# Designing a minibinder against a DinB family protein

Our target was a DinB family protein from Chitinophaga.

Target sequence: MFYPSLSERLHTQHQALPQLIQPLTQEQLLQQPRPGTWSIQENLAHLVSYQPQFLSRLHRILDTPDPLFERYVGDEDPVFLYWRRQSADTLLHELEADRQQIIALLQGLRPEQLQRTGTHMHYGRLTVQDWTEFFLLHEAHHLFTIFKLAHKR

Starting binder: DEEEDEEEILEELLEKFSDVDPPALKKLIKILKKFIDFFGESGERFDTEDRRILDAILEVLQELLREKEQ

Modelled complex:
């Protein structure tokens, strides 16, 4: 399995979101800080839509030797457009449910499966551990953005 | 103060990496550098404030690595 701090972040990093979002009104959630810049709602919806992409990438790595991955463009993904319109409570529920699927998949891997790689066209050849770190760094960036937006009201 | 809140967040993030082994921390730093480079090329959605925040996180991780290797 992963080293302890990676495992801890995988299990707990997203759990900051309910506390950040619960006290906010619908208006605060939907407010874009500038034209073309995502609101809190859109950042959250992006995180929700991204988890199936990460899960799909993990499955490909397990099924195919070193698959090549192109950049994910979330703005045009119908999944993102769907989640953007859902309530914040629904988004938080879906985020947690998909996270548990990701955790279950990663916890079930044998040591030889953890050594498998996938190559991102820009980030290079990454092991399952590296892909998981990338997933959590991407999430952390959006969490920090949400935090800043929640505190600027 | 917004600057004081930001430092507090960075300290909390640093605690979540405190037990990361140096080889793993080096990999994390390499991944973050690539993420910053390509994310800044990904579109206008990634602004100068986002870059500043990620650079601050990078500096914290680099300092942590130096401390662990002493």
């Amino acid at each position: 399995m992963f080293y302890p701090s990676l495992s801890e972040r995988l299990h707990t990093q997203h759990q900051a979101l309910p506390q950040l979002i619960q006290p906010l009104t619908q208006e605060q959630l939907l407010q874009q800080p500038r034209p073309g810049t995502w609101s809190i709602q859109e950042n959250l919806a992006h995180l929700v839509s991204y988890q199936p992409q990460f899960l799909s990438r993990l499955h490909r790595i397990l099924d195919t030797p070193d698959p090549l991955f192109e950049r994910y463009v979330g703005d045009e993904d119908p999944v993102f457009l769907y989640w953007r319109r859902q309530s914040a409570d629904t988004l938080l529920h879906e985020l947690e449910a998909d996270r548990q699927q990701i955790i279950a998949l990663l916890q079930g891997l044998r040591p030889e499966q953890l050594q498998r790689t996938g190559t991102h066209m820009h980030y290079g050849r990454l092991t399952v551990q590296d892909w998981t770190e990338f997933f959590l760094l991407h999430e952390a960036h959006h969490l920090f953005t949400i935090f800043k937006l929640a505190h600027k009201r | 103060d917004e600057e004081e809140d930001e430092e507090e967040i960075l300290e909390e993030l640093l605690e979540k990496f405190s037990d990361v082994d140096p080889p793993a921390l080096k990999k994390l730093i390499k991944i973050l550098k690539k993420f910053i480079d390509f994310f800044g090329e990904s579109g206008e959605r990634f602004d100068t404030e986002d870059r500043r925040i990620l650079d601050a996180i990078l500096e914290v991780l680099q300092e942590l690595l130096r401390e662990k290797e002493q």

Nothing was measured in a lab: the structures were computed, and each outcome was judged by a predicted score for the interface.

## 1. Ala24→Tyr, Ile31→Tyr and Phe35→Ser

We begin in the binder's second helix, where Ala24→Tyr, Ile31→Tyr and Phe35→Ser together lowered predicted affinity. Neither this design nor the starting one had a reliable placement on the target, so contacts could not tell us why. The starting sequence remained our template, the best design so far.

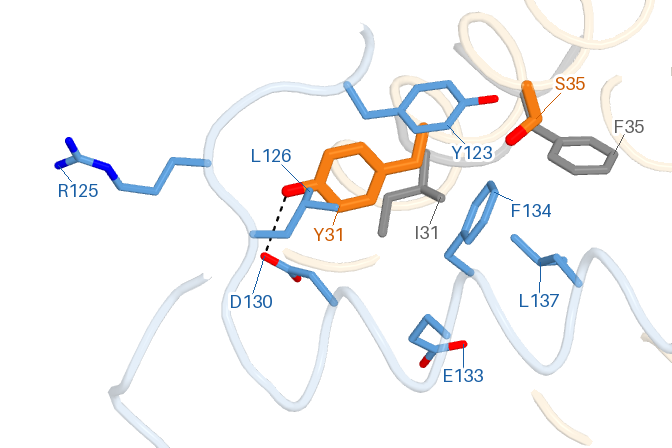
Ile31→Tyr and Phe35→Ser near target Tyr123, Phe134 and Leu137, with old side chains gray, new ones orange and target residues blue. These views use one predicted model apiece and draw its polar contacts as dashes; a bond that most other predictions lack is treated as absent in the text.

## 2. Lys27→Arg

In the same helix, Lys27→Arg left predicted affinity about level. The positive charge was preserved, the binder's position stayed uncertain, and the change was dropped.

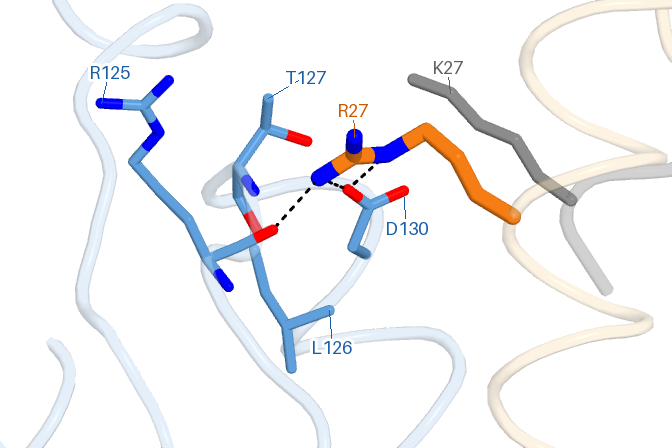
Lys27→Arg near target Arg125, Thr127 and Asp130.

## 3. Ile31→Val, Phe46→Thr and Ile53→His

Next came Ile31→Val in the second helix, Phe46→Thr in the following loop and Ile53→His in the third helix. This design was inferior by the score and was set aside. Each change made a greasy side chain smaller or more polar, but without a trustworthy complex we could not assign blame.

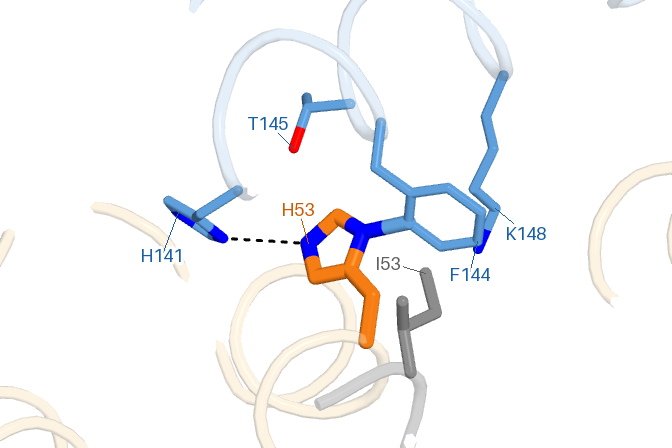
Ile53→His near target His141, Phe144 and Lys148.

## 4. Lys16→Leu

Lys16→Leu, in the first helix, made no real difference to predicted binding. Trading charge for a hydrophobic group left the docking unresolved, and the template kept its lysine.

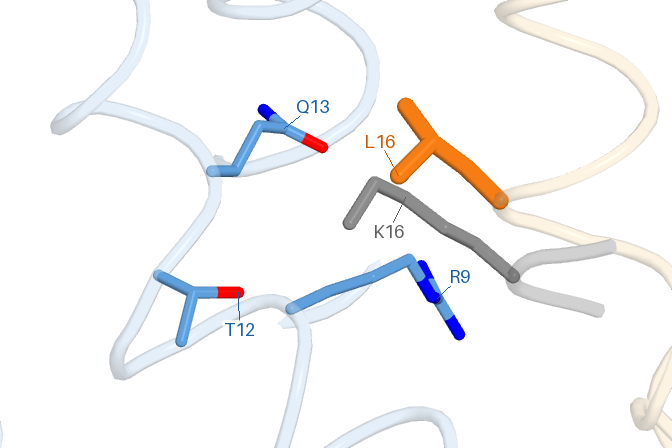
Lys16→Leu near target Arg9, Thr12 and Gln13.

## 5. Ile9→Arg, Phe46→Tyr and Leu54→Phe

Ile9→Arg in the first helix, Phe46→Tyr in the loop and Leu54→Phe in the third helix were together predicted to impair binding. Again we had no dependable contacts to interpret, and the template stood.

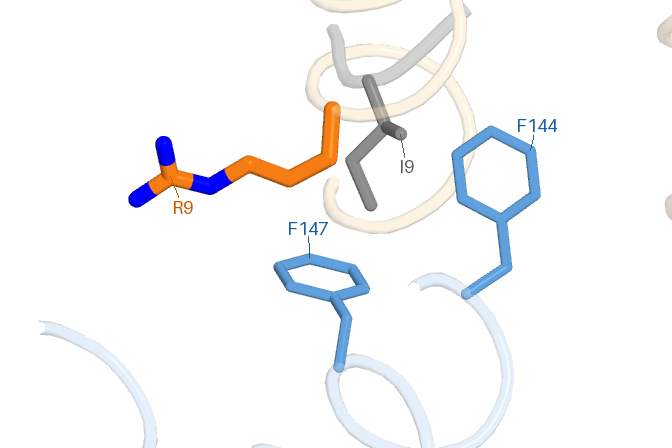
Ile9→Arg near target Phe144 and Phe147.

## 6. Phe38→Leu, Glu41→Asp and Ile53→Phe

Phe38→Leu in the second helix, Glu41→Asp in the loop and Ile53→Phe in the third helix were expected to enhance affinity, and this became the template.

Now, for the first time, we had a credible complex. The binder's Leu38 rested against target His122 and Tyr123, its backbone hydrogen-bonded to target Arg71. Its Asp41 formed a salt bridge with target Arg57 and hydrogen bonds with target Tyr50, His120 and the backbone of Tyr72, partners well suited to a carboxylate. Its Phe53 met target Phe144, ring against ring. The changes arrived together, so this design alone could not divide the credit.

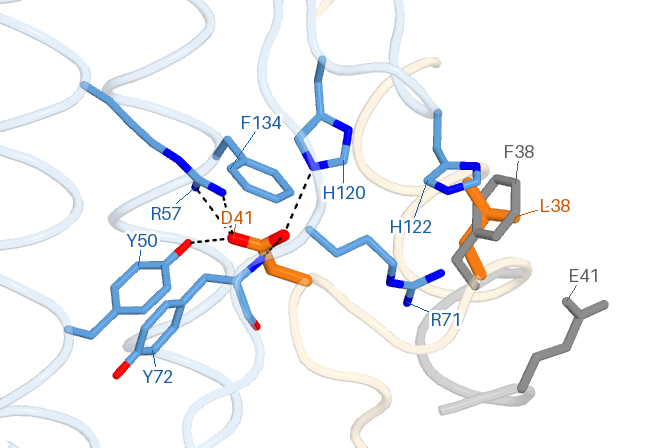
Glu41→Asp and Phe38→Leu near target Tyr50, Arg57, Arg71 and His122, with the old binder superimposed on the new pose.

## 7. Leu38→Phe

With the reversal Leu38→Phe, predicted affinity was lower. Leucine had nestled against target His122 and Tyr123 at the end of the binder's second helix; with phenylalanine, the complex became uncertain again. So leucine mattered in its own right, perhaps because a rigid ring was too bulky there. Leu38 stayed.

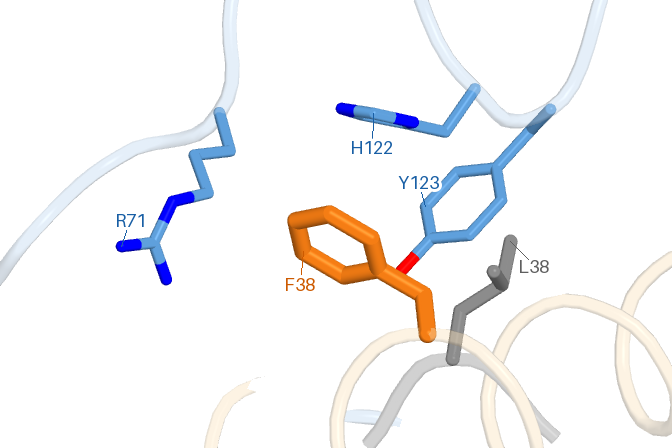
Leu38→Phe beside target Arg71, His122 and Tyr123.

## 8. Gly43→Asp

The loop change Gly43→Asp was expected to reduce affinity sharply. Glycine had only grazed target Arg71, yet replacing it left no convincing placement, so lost contact hardly explained the result. The loop may have needed glycine's backbone freedom, or may not have tolerated another acid between the binder's Asp41 and Glu44. The template was unchanged.

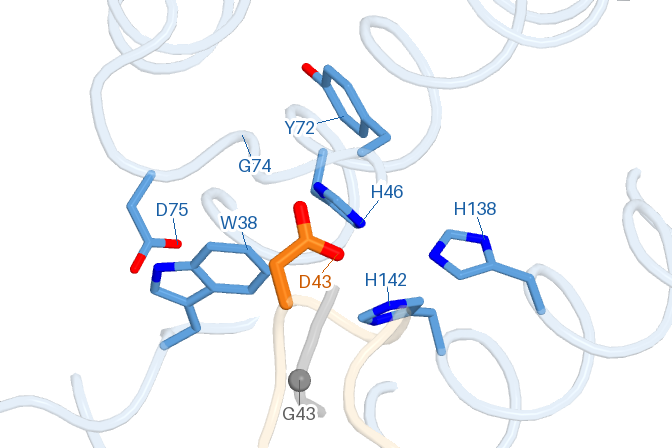
Gly43→Asp near target Trp38, His46, Tyr72 and Asp75, with the variant superimposed on the earlier design's pose.

## 9. Lys34→Asp, Phe35→Tyr and Ser42→Gly

Lys34→Asp and Phe35→Tyr in the second helix, with Ser42→Gly in the loop, were predicted to improve binding greatly. All were carried forward.

The binder's Phe35 had lain against target Tyr123, Phe134, Leu137, His138 and His141. Tyrosine kept that packing, apart from Phe134, and added a hydrogen bond to His141: a plausible fit for a ring with a polar tip. Asp34 still touched target Tyr123 but lacked lysine's hydrogen bond to its backbone. Gly42 bonded to the backbone of target Tyr72 through its own backbone, replacing serine's side-chain bond. Farther away, the binder's Lys16 and Asp19 gained contacts near the target's N-terminus. We could not single out a cause.

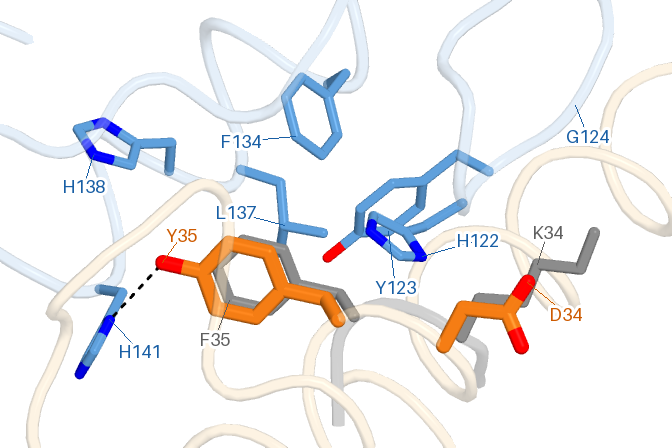
Phe35→Tyr and Lys34→Asp near target Tyr123, Leu137, His138 and His141.

## 10. Tyr35→Leu, Leu38→Thr and Glu44→Gln

Predicted affinity was far lower with Tyr35→Leu and Leu38→Thr in the second helix and Glu44→Gln in the loop. Look at what was removed: the binder's ring against target His141, its leucine against target His122 and Tyr123, and a carboxylate hydrogen-bonded to target His46, His138 and His142. No reliable complex remained, and any of these losses might have contributed. The design was discarded.

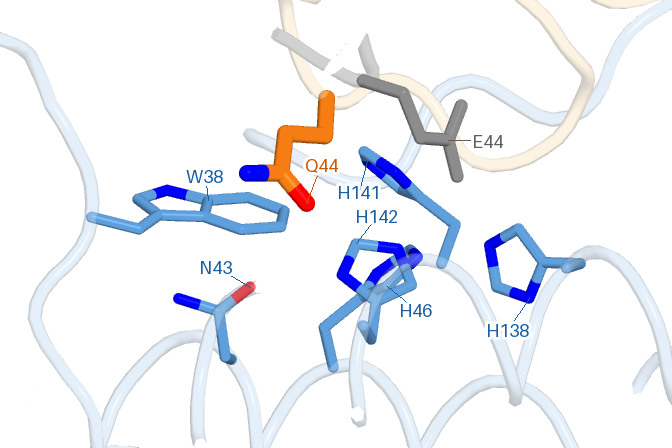
Glu44→Gln near target His46, His138 and His142.

## 11. Glu44→Gln

On its own, Glu44→Gln was far inferior by the score. Glutamate's hydrogen bonds to target His46, His138 and His142 disappeared, and glutamine instead touched target Trp38 and bonded to target Asp75. Other contacts went too, including the binder's Asp41 packing against target Tyr50.

These side chains are almost the same size, which suggested that the histidine cluster favored a charged hydrogen-bond acceptor over a neutral amide. Glu44 stayed.

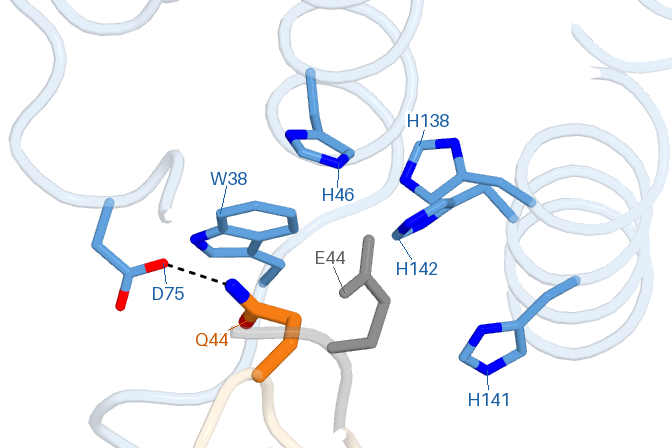
Glu44→Gln among target Trp38, His46, Asp75, His138 and His142.

## 12. Asp5→Glu

Asp5→Glu, early in the first helix, left the score essentially unchanged. Neither acid made lasting contact with the target. The binder's Ile31 lost its packing against target Phe134, without evident cost, and the change was not kept.

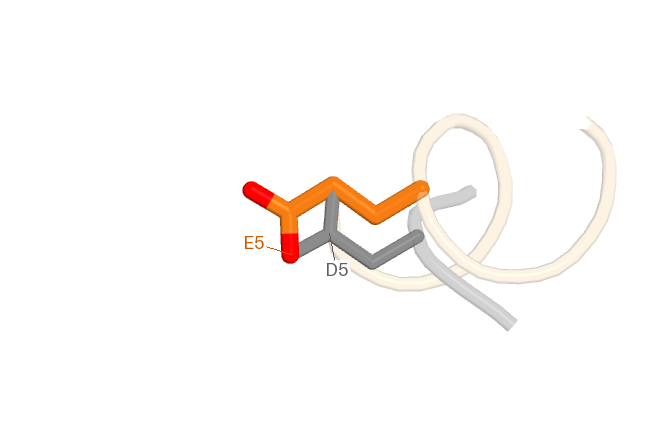
Asp5→Glu, with no target residue near enough to show.

## 13. Leu28→Ile

Back in the second helix, Leu28→Ile gave higher predicted affinity and entered the template. Both isomers leaned on target Glu133, so the local contact did not explain the gain. Elsewhere, the binder's Tyr35 regained target Phe134, while its Lys16, Asp19 and Asp21 lost contacts with target Arg9 or Tyr3. Isoleucine's branching may have seated the helix a little differently.

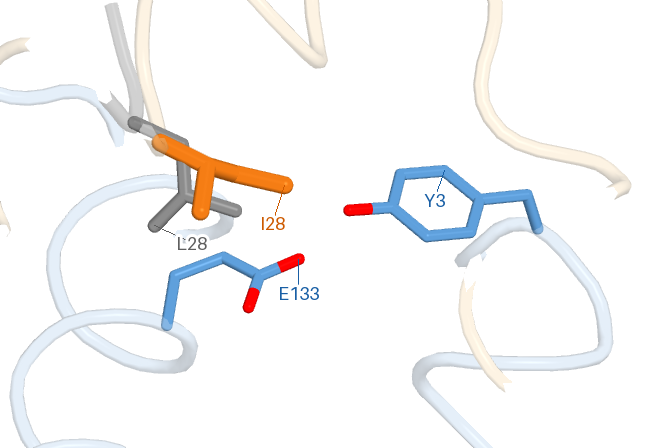
Leu28→Ile near target Tyr3 and Glu133.

## 14. Ala24→Asn

Ala24→Asn, near the start of that helix, was superior by the score and was adopted. Alanine had scarcely reached target Tyr3 and Gln129. Asparagine packed against the tyrosine and hydrogen-bonded to the glutamine, suggesting that a modest polar side chain bridged the gap. The binder's Ile9 also picked up target Phe147, although its Lys16 and Asp19 gave up contacts with target Arg9 and Ser5, respectively.

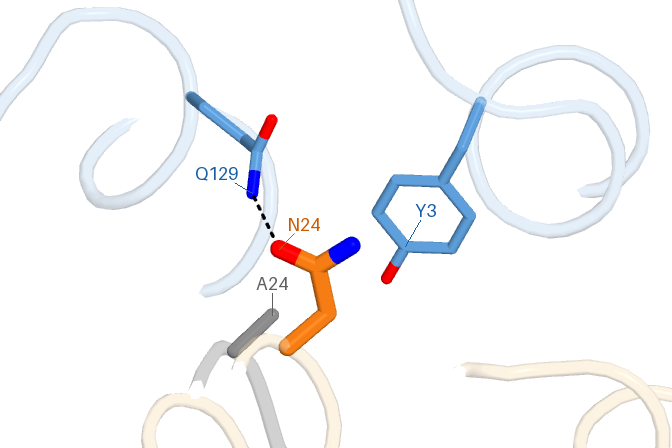
Ala24→Asn beside target Tyr3 and Gln129.

## 15. Asp5→Glu

On this template, Asp5→Glu was again neutral for predicted binding. The binder's Asp5 now touched target Phe147; glutamate kept that contact and added a hydrogen bond to target His151. The binder's Glu49 also gained a salt bridge with target Lys152. Notice that extra contacts brought no clear benefit, possibly because water competes well at the rim of an interface. Asp5 remained.

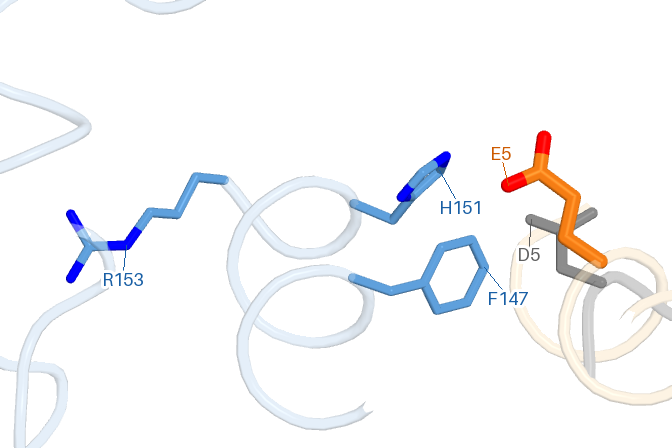
Asp5→Glu near target Phe147, His151 and Arg153.

## 16. Asp5→Asn, Glu6→Met and Leu32→Phe

Asp5→Asn and Glu6→Met in the first helix, with Leu32→Phe in the second, were predicted to impair binding. The binder's positions 5 and 9 let go of target Phe147, and position 6 let go of target Phe144. Its Phe32 touched target Leu137, just as leucine had. Renewed contacts from the binder's Lys16 and Asp19 to target Arg9 and Ser5 apparently did not compensate. The first helix may have shifted, but no single change was isolated, and none was kept.

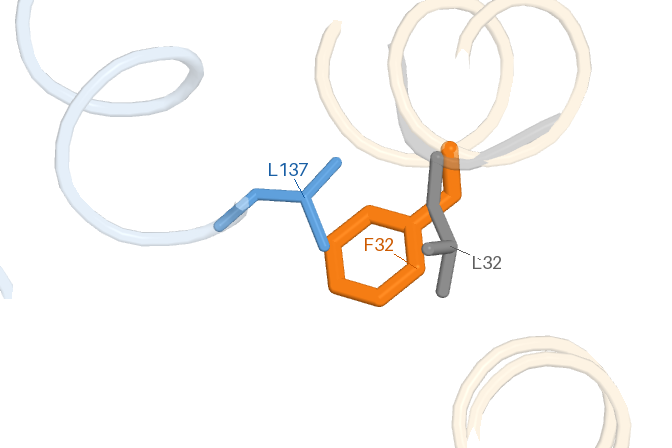
Leu32→Phe beside target Leu137.

## What this target wants from a binder

The best design was number 14, with a confidently modelled interface and far higher predicted affinity than the start. It carried Ala24→Asn, Leu28→Ile, Lys34→Asp, Phe35→Tyr, Phe38→Leu, Glu41→Asp, Ser42→Gly and Ile53→Phe.

Final binder: DEEEDEEEILEELLEKFSDVDPPNLKKIIKILKDYIDLFGDGGERFDTEDRRFLDAILEVLQELLREKEQ

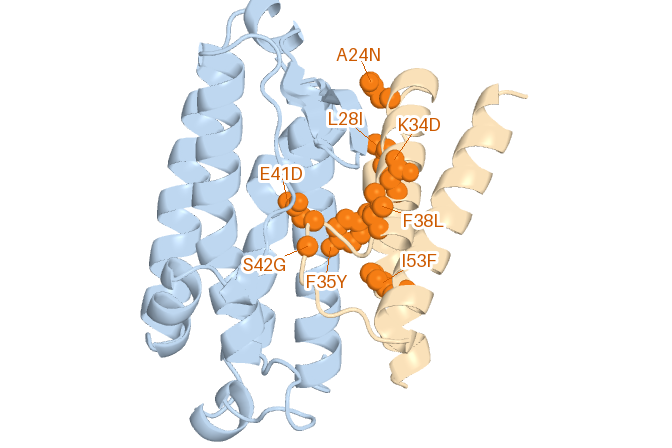
The whole final complex, with the target pale blue, the binder pale orange and side chains that differ from the start as orange spheres.

So what should we take away? Above all, the predictions favored a binder loop with glycine at 43 and glutamate at 44, facing target His46, His138 and His142. The binder's Asp41 also made a rich polar network with target Tyr50, Arg57 and His120, though it was never tested alone.

Along the binder's second helix, single changes supported a small amide at 24 for target Tyr3 and Gln129, isoleucine at 28 against target Glu133, and leucine at 38 against target His122 and Tyr123. The binder's Tyr35, by target His138 and His141, and Phe53, on target Phe144, offered well-placed rings, but their support came only from combined changes, as did that for its Asp34 and Gly42.

The predictions argued against phenylalanine at binder position 38, aspartate at 43 and glutamine at 44, and were indifferent to lengthening the acid at 5. They favored preserving the loop's glycine and charge, then fitting the neighboring helix closely to the target.